# A nanobody against an AraC/XylS-type helix-turn-helix protein

A phenylalanine projected from one helix of the target, and side chains from the nanobody's framework and all three CDR loops gathered around it. The target was an HTH AraC/XylS-type domain-containing protein from Oscillospiraceae, and the sequence used may represent a single domain. All structures and outcomes here were computed, and none was tested by experiment.

Target sequence: MFRKKRGINLSYPMQGFVCFSCLTYDAQPKTVKNKINKLCDEIGGEFRDALFEFVTTEKTVTEISLKHYVSETKLYNMRKKFYESWRM

Starting nanobody: QVQLVESGGGLVQPGGSLRLSCVDSRSTLSRYYPNWYRQAPGKERELVAALSRSGEAFYADSVKGRFTISRDNAKNTVYLQMRDLKPEDTAVYYCNLFDSRTRRLAPWGQGTQVTVSS

Residues are numbered sequentially along each chain, without an antibody numbering scheme. The central phenylalanine, target Phe20, was touched by binder Tyr33, Asn35, Leu47, Ala50 and Phe98. Around it lay a largely nonpolar surface that included target Phe2 and Phe17. Each design below was made from the current lead, the best sequence up to that point, and compared with it.

## CDR2 and the aromatic patch

The first mutation was F58W. Binder Phe58, in CDR2, rested against target Phe2, Tyr12, Pro13, Gly16 and Phe17. Predicted affinity increased, and this design became the current lead. Trp58 reached target Phe20 and kept the other contacts except Tyr12, which also lost its hydrogen bond and packing with binder Glu56. Glycine leaves room on a helix surface for a broad ring, and the indole probably covered enough of this hydrophobic patch to outweigh those losses.

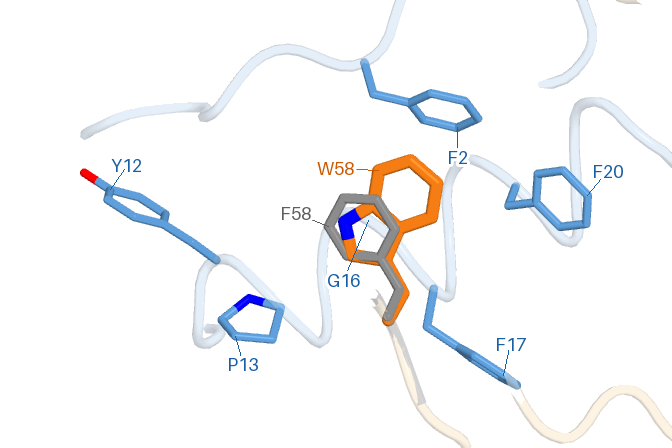
F58W beside target Phe2, Tyr12, Pro13, Gly16, Phe17 and Phe20, with the old side chain gray, the new one orange and target residues blue. Each close-up shows one of several predicted models, with close polar atoms joined by dashes; the text counts only contacts that most of the models share.

## CDR3 across the helix and neighboring loop

L105P replaced a CDR3 leucine that lay against target Ala27. Predicted affinity fell sharply, and the mutation was discarded. The model could no longer place the nanobody with confidence. Proline restricts the backbone and removes its amide hydrogen, either of which may have disturbed the loop.

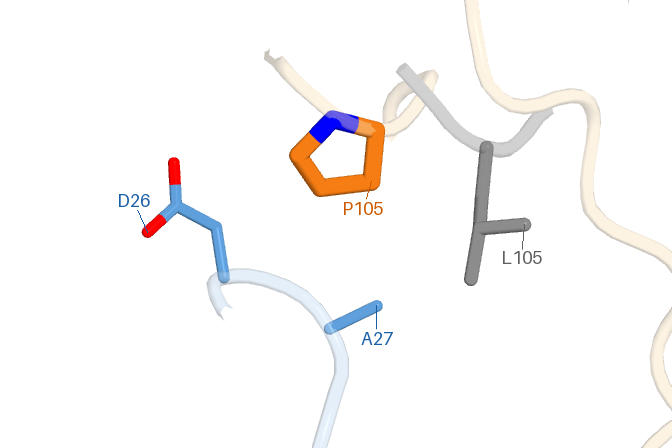
L105P near target Asp26 and Ala27.

R103P changed a nearby CDR3 arginine, which donated a hydrogen bond to the backbone of target Thr56. It was predicted to be severely damaging and was not kept. No reliable binding geometry emerged. Proline could not supply that hydrogen bond, but its constraint on the loop may have mattered more.

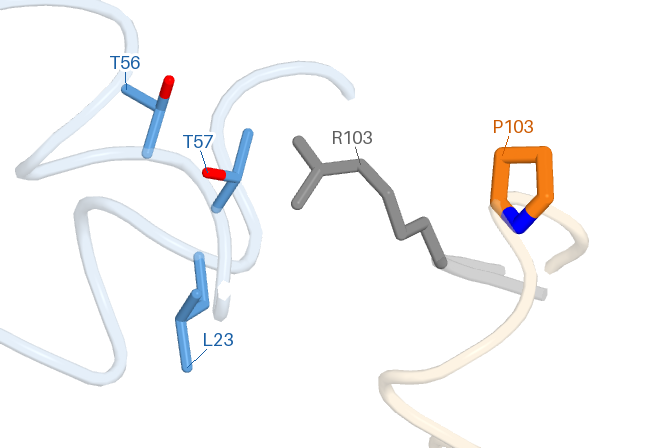
R103P, laid onto the earlier design's pose, with target Leu23, Thr56 and Thr57.

F98W enlarged the CDR3 ring that packed against target Phe20, Leu23 and Thr24. Predicted affinity rose, and the current lead now carried both tryptophans. Trp98 preserved those contacts and, in this model, also reached target Phe2. The larger ring plausibly filled the space beside the helix more completely.

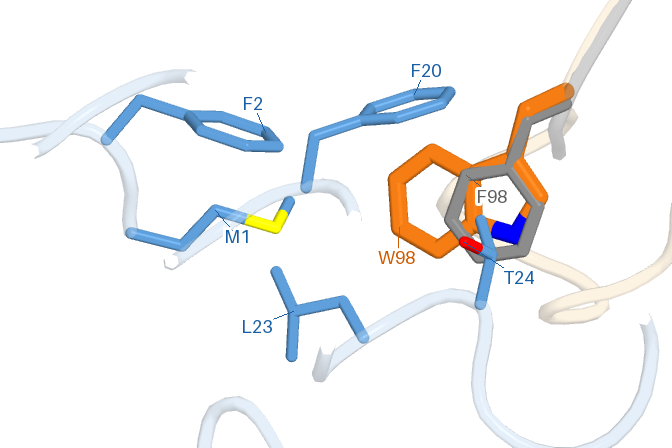
F98W among target Met1, Phe2, Phe20, Leu23 and Thr24.

L105S put a small polar residue in place of the leucine on target Ala27. The mutation was predicted to be advantageous and joined the current lead. Ser105 only grazed Ala27, while binder Arg103 gained packing against target Thr57. The benefit may therefore have been indirect, with a smaller side chain letting CDR3 settle differently.

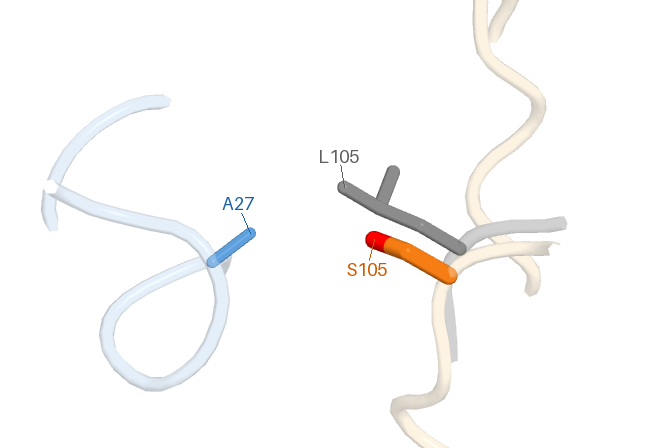
L105S opposite target Ala27.

## The CDR2 side of the interface

W58F restored the original phenylalanine where binder Trp58 spanned target Phe2, Pro13, Gly16, Phe17 and Phe20. Predicted affinity decreased, so the tryptophan stayed. The smaller ring retained the other contacts but fell short of Phe20, supporting the idea that reaching this residue was part of the indole's value.

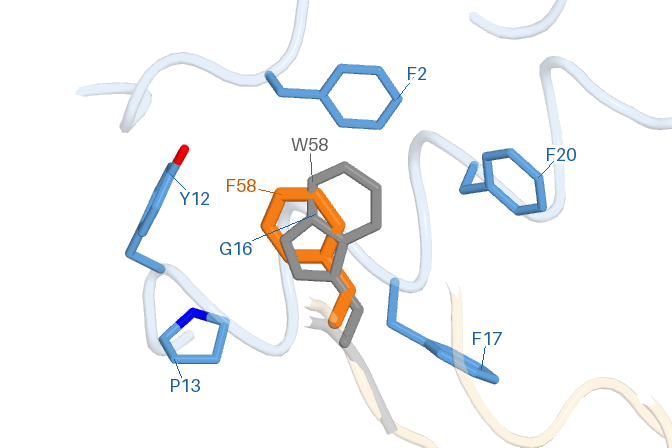
W58F with target Phe2, Tyr12, Pro13, Gly16, Phe17 and Phe20.

S52T added a methyl group to a CDR2 serine that had touched target Phe2 at the start but made no consistent target contact in the current lead. Predicted affinity fell steeply, and Ser52 was retained. The complex had no dependable modelled arrangement. Lost contacts could not account for this, although a β-branched side chain may have crowded the loop.

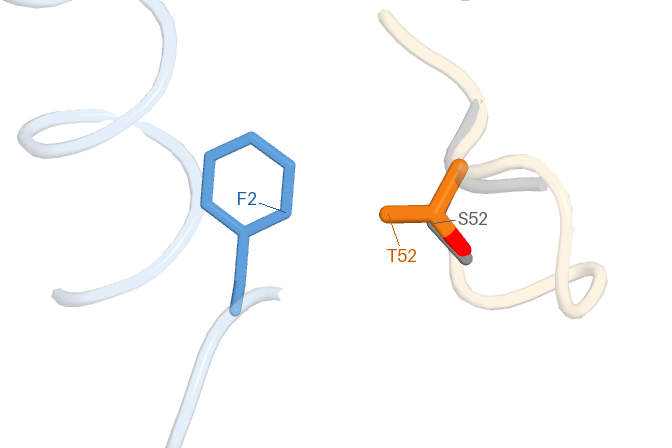
S52T, superimposed on the earlier design's pose, near target Phe2.

Y59R exchanged a CDR2 tyrosine, in marginal contact with target Met14 and Phe17, for a positively charged residue. This design was rejected after a large decrease in predicted affinity. Arg59 brushed the same residues and Pro13, but elsewhere binder Tyr33 lost its packing on target Phe2, and binder Arg103 lost its packing on target Thr57. Such distant changes suggested a shift in how the nanobody sat, perhaps because the tyrosine had supported the strand bearing Trp58.

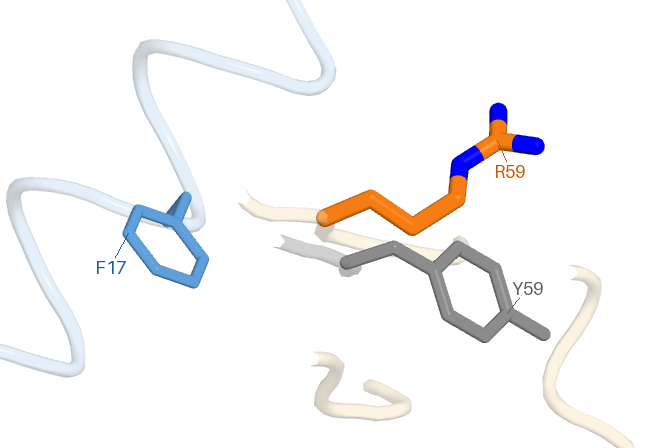
Y59R beside target Phe17.

## Side chains along CDR3

R103S shortened the arginine that hydrogen-bonded to the backbone of target Thr56 and packed on Thr57. The mutation was predicted to be tolerated, with no clear gain, and the current lead kept Arg103. Ser103 made no steady contact with the target. The arginine's interactions were evidently dispensable in the model, so their loss alone was unlikely to explain the earlier proline result.

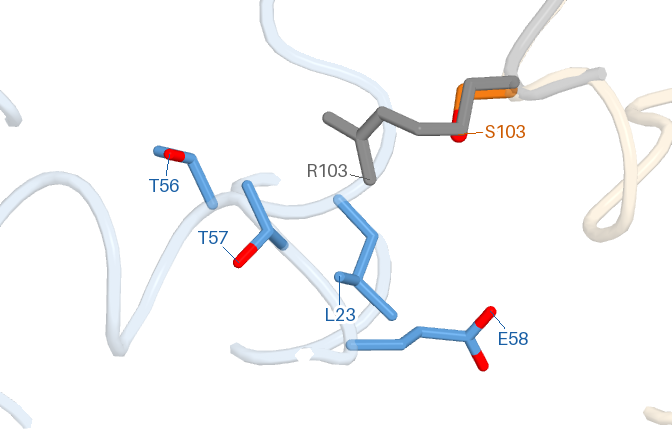
R103S with target Leu23, Thr56, Thr57 and Glu58.

S105G removed the serine side chain that lightly touched target Ala27. Predicted affinity decreased greatly, and the design was set aside. Gly105 had no persistent target contact, and binder Arg103 no longer packed on target Thr57. Since that packing had been dispensable in R103S, a likelier cause was that glycine made CDR3 too flexible.

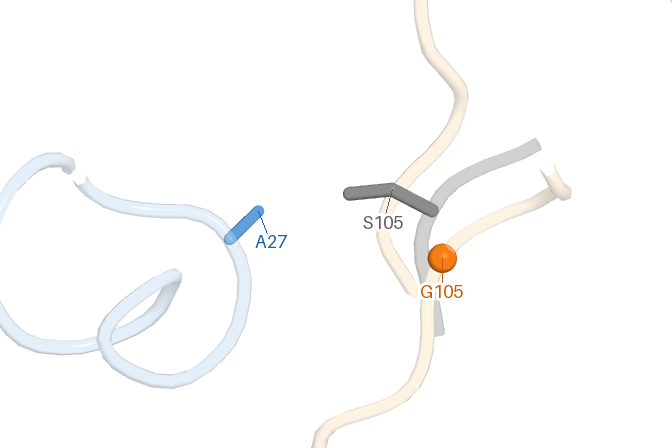
S105G across from target Ala27.

R103T placed threonine at the position that reached target Thr56 and Thr57. It was predicted to be highly damaging, leaving the current lead unchanged. Thr103 made only glancing contact with target Asp26 and Thr57. The contacts did not explain why threonine fared so much worse than serine, but β-branching may have favored a different loop conformation.

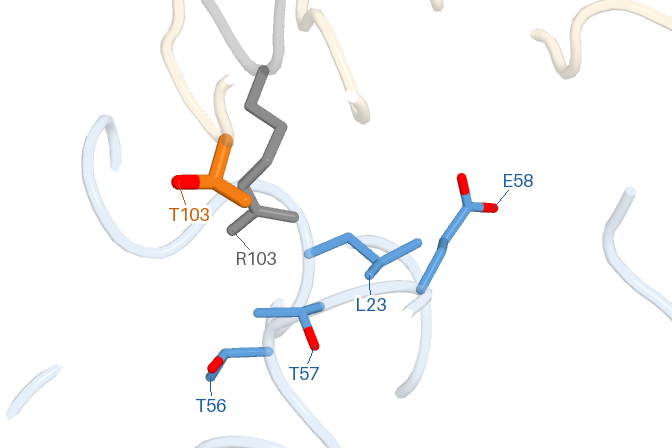
R103T near target Leu23, Thr56, Thr57 and Glu58.

R103W substituted a bulky aromatic ring for the same arginine on target Thr56 and Thr57. Again predicted affinity fell far below that of the current lead, which was retained. The nanobody's placement became uncertain. Taken together, the variants suggested that this position accepted a flexible or small unbranched side chain, but not rigid bulk or a constrained backbone.

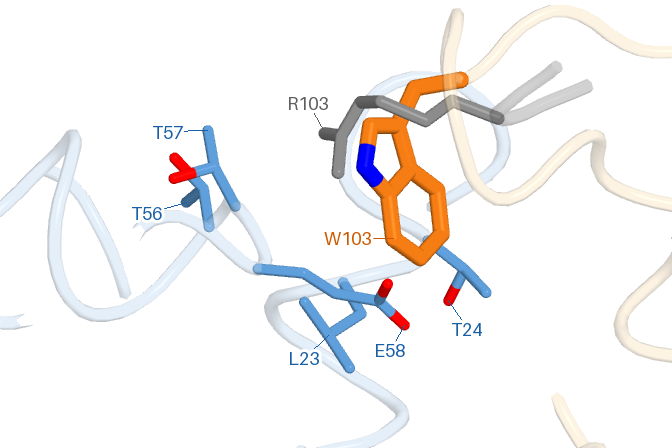
R103W with target Leu23, Thr24, Thr56, Thr57 and Glu58.

W98F reverted the tryptophan that, in the current lead, lay on target Phe20, Leu23 and Thr24. Predicted affinity decreased sharply, so Trp98 remained. The model gave no trustworthy docking arrangement, even though earlier designs had accommodated Phe98. Those designs had carried Leu105, so the loop with Ser105 may have depended more heavily on the larger ring.

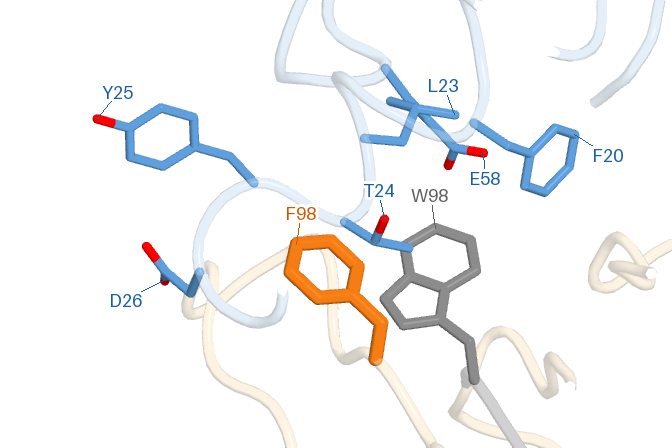
W98F beside target Phe20, Leu23, Thr24, Tyr25, Asp26 and Glu58.

S100D introduced a negative charge into CDR3. Binder Ser100 had initially hydrogen-bonded to target Glu58 but by now scarcely touched it. Predicted affinity was essentially unchanged, and the mutation was not adopted. Asp100 sat close to the like charge of Glu58. Water may have screened the repulsion, and there was little existing contact to lose.

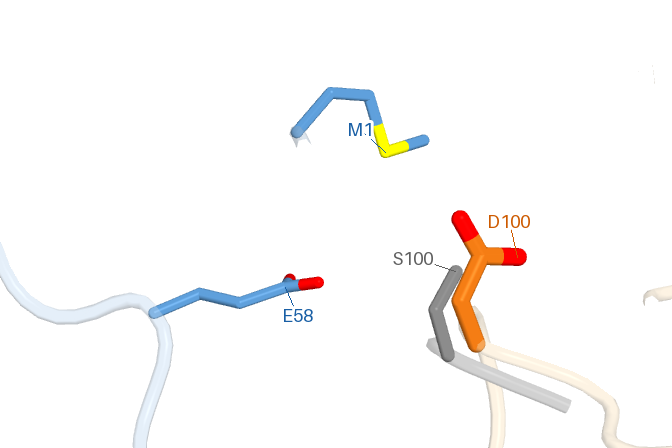
S100D near target Met1 and Glu58.

S105T added a methyl group to the serine that skimmed target Ala27. This mutation was predicted to be tolerated but offered no advantage, so Ser105 stayed. Thr105 touched Ala27 just as lightly. The results for leucine, proline, glycine, serine and threonine were consistent with a position that favored a small hydroxyl-bearing residue, probably for the shape of the loop more than for direct contact.

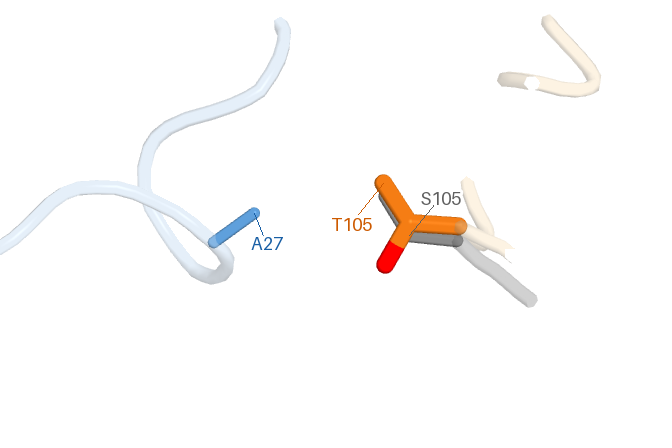
S105T facing target Ala27.

## CDR1 at the aromatic patch

Y33P replaced the CDR1 tyrosine that packed against target Phe2 and Phe20. Predicted affinity fell drastically, and Tyr33 was kept. The model found no convincing placement for this design. Proline both removed an aromatic ring and restricted the backbone, and this mutation could not separate the two effects.

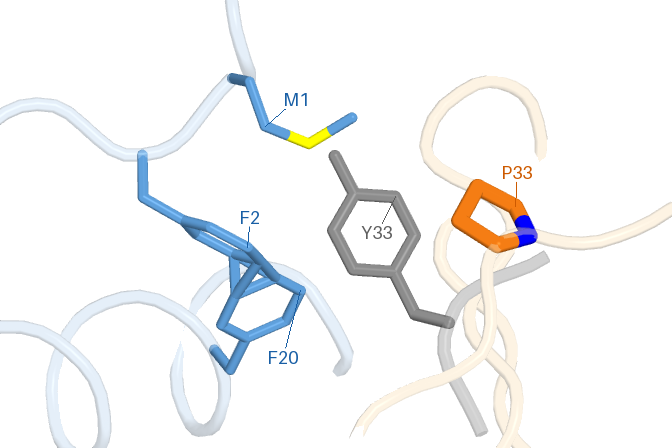
Y33P with target Met1, Phe2 and Phe20.

## The resulting interface

The best design carried F58W, F98W and L105S. Its predicted affinity was far higher than that of the starting nanobody, and its interface was modelled with confidence.

Final nanobody: QVQLVESGGGLVQPGGSLRLSCVDSRSTLSRYYPNWYRQAPGKERELVAALSRSGEAWYADSVKGRFTISRDNAKNTVYLQMRDLKPEDTAVYYCNLWDSRTRRSAPWGQGTQVTVSS

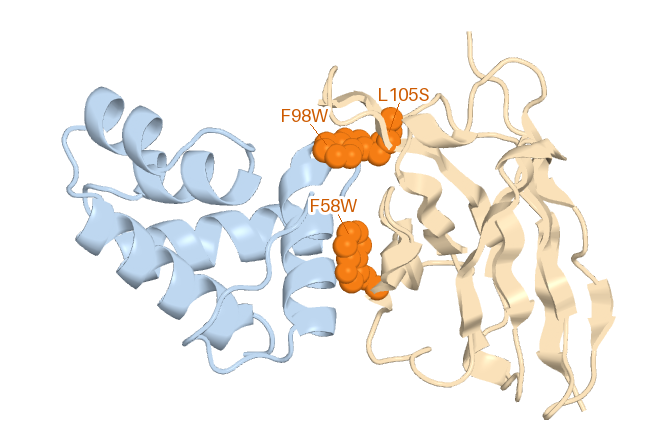
The whole final complex, with the target pale blue, the binder pale orange and the side chains that differ from the start shown as orange spheres.

The predictions favored broad aromatic coverage of target Phe20 and its neighbors. Tryptophan was preferred to phenylalanine at binder position 58, where it extended over target Phe2, Pro13, Gly16, Phe17 and Phe20, and at position 98, against target Phe20, Leu23 and Thr24. Binder Tyr33, Asn35, Leu47, Ala50 and Ala60 completed this core.

Polar framework residues lined the rim. Binder Tyr37 hydrogen-bonded to target Gln28, binder Glu44 to target Thr31 and the backbone of Lys30, and binder Asp61 formed a salt bridge with target Arg87. These pairings appeared in both the starting and final models, but their importance was not probed by mutation.

Elsewhere on the binder, the predictions favored serine or threonine at 105, arginine or serine at 103, and keeping Ser52 and Tyr59, while 100 accepted serine or aspartate. They disfavored proline at 33, 103 and 105, glycine at 105, threonine at 52 and 103, tryptophan at 103 and arginine at 59. In the models, this target was best served by large rings on its hydrophobic patch, with surrounding residues that appeared to hold the loops in shape.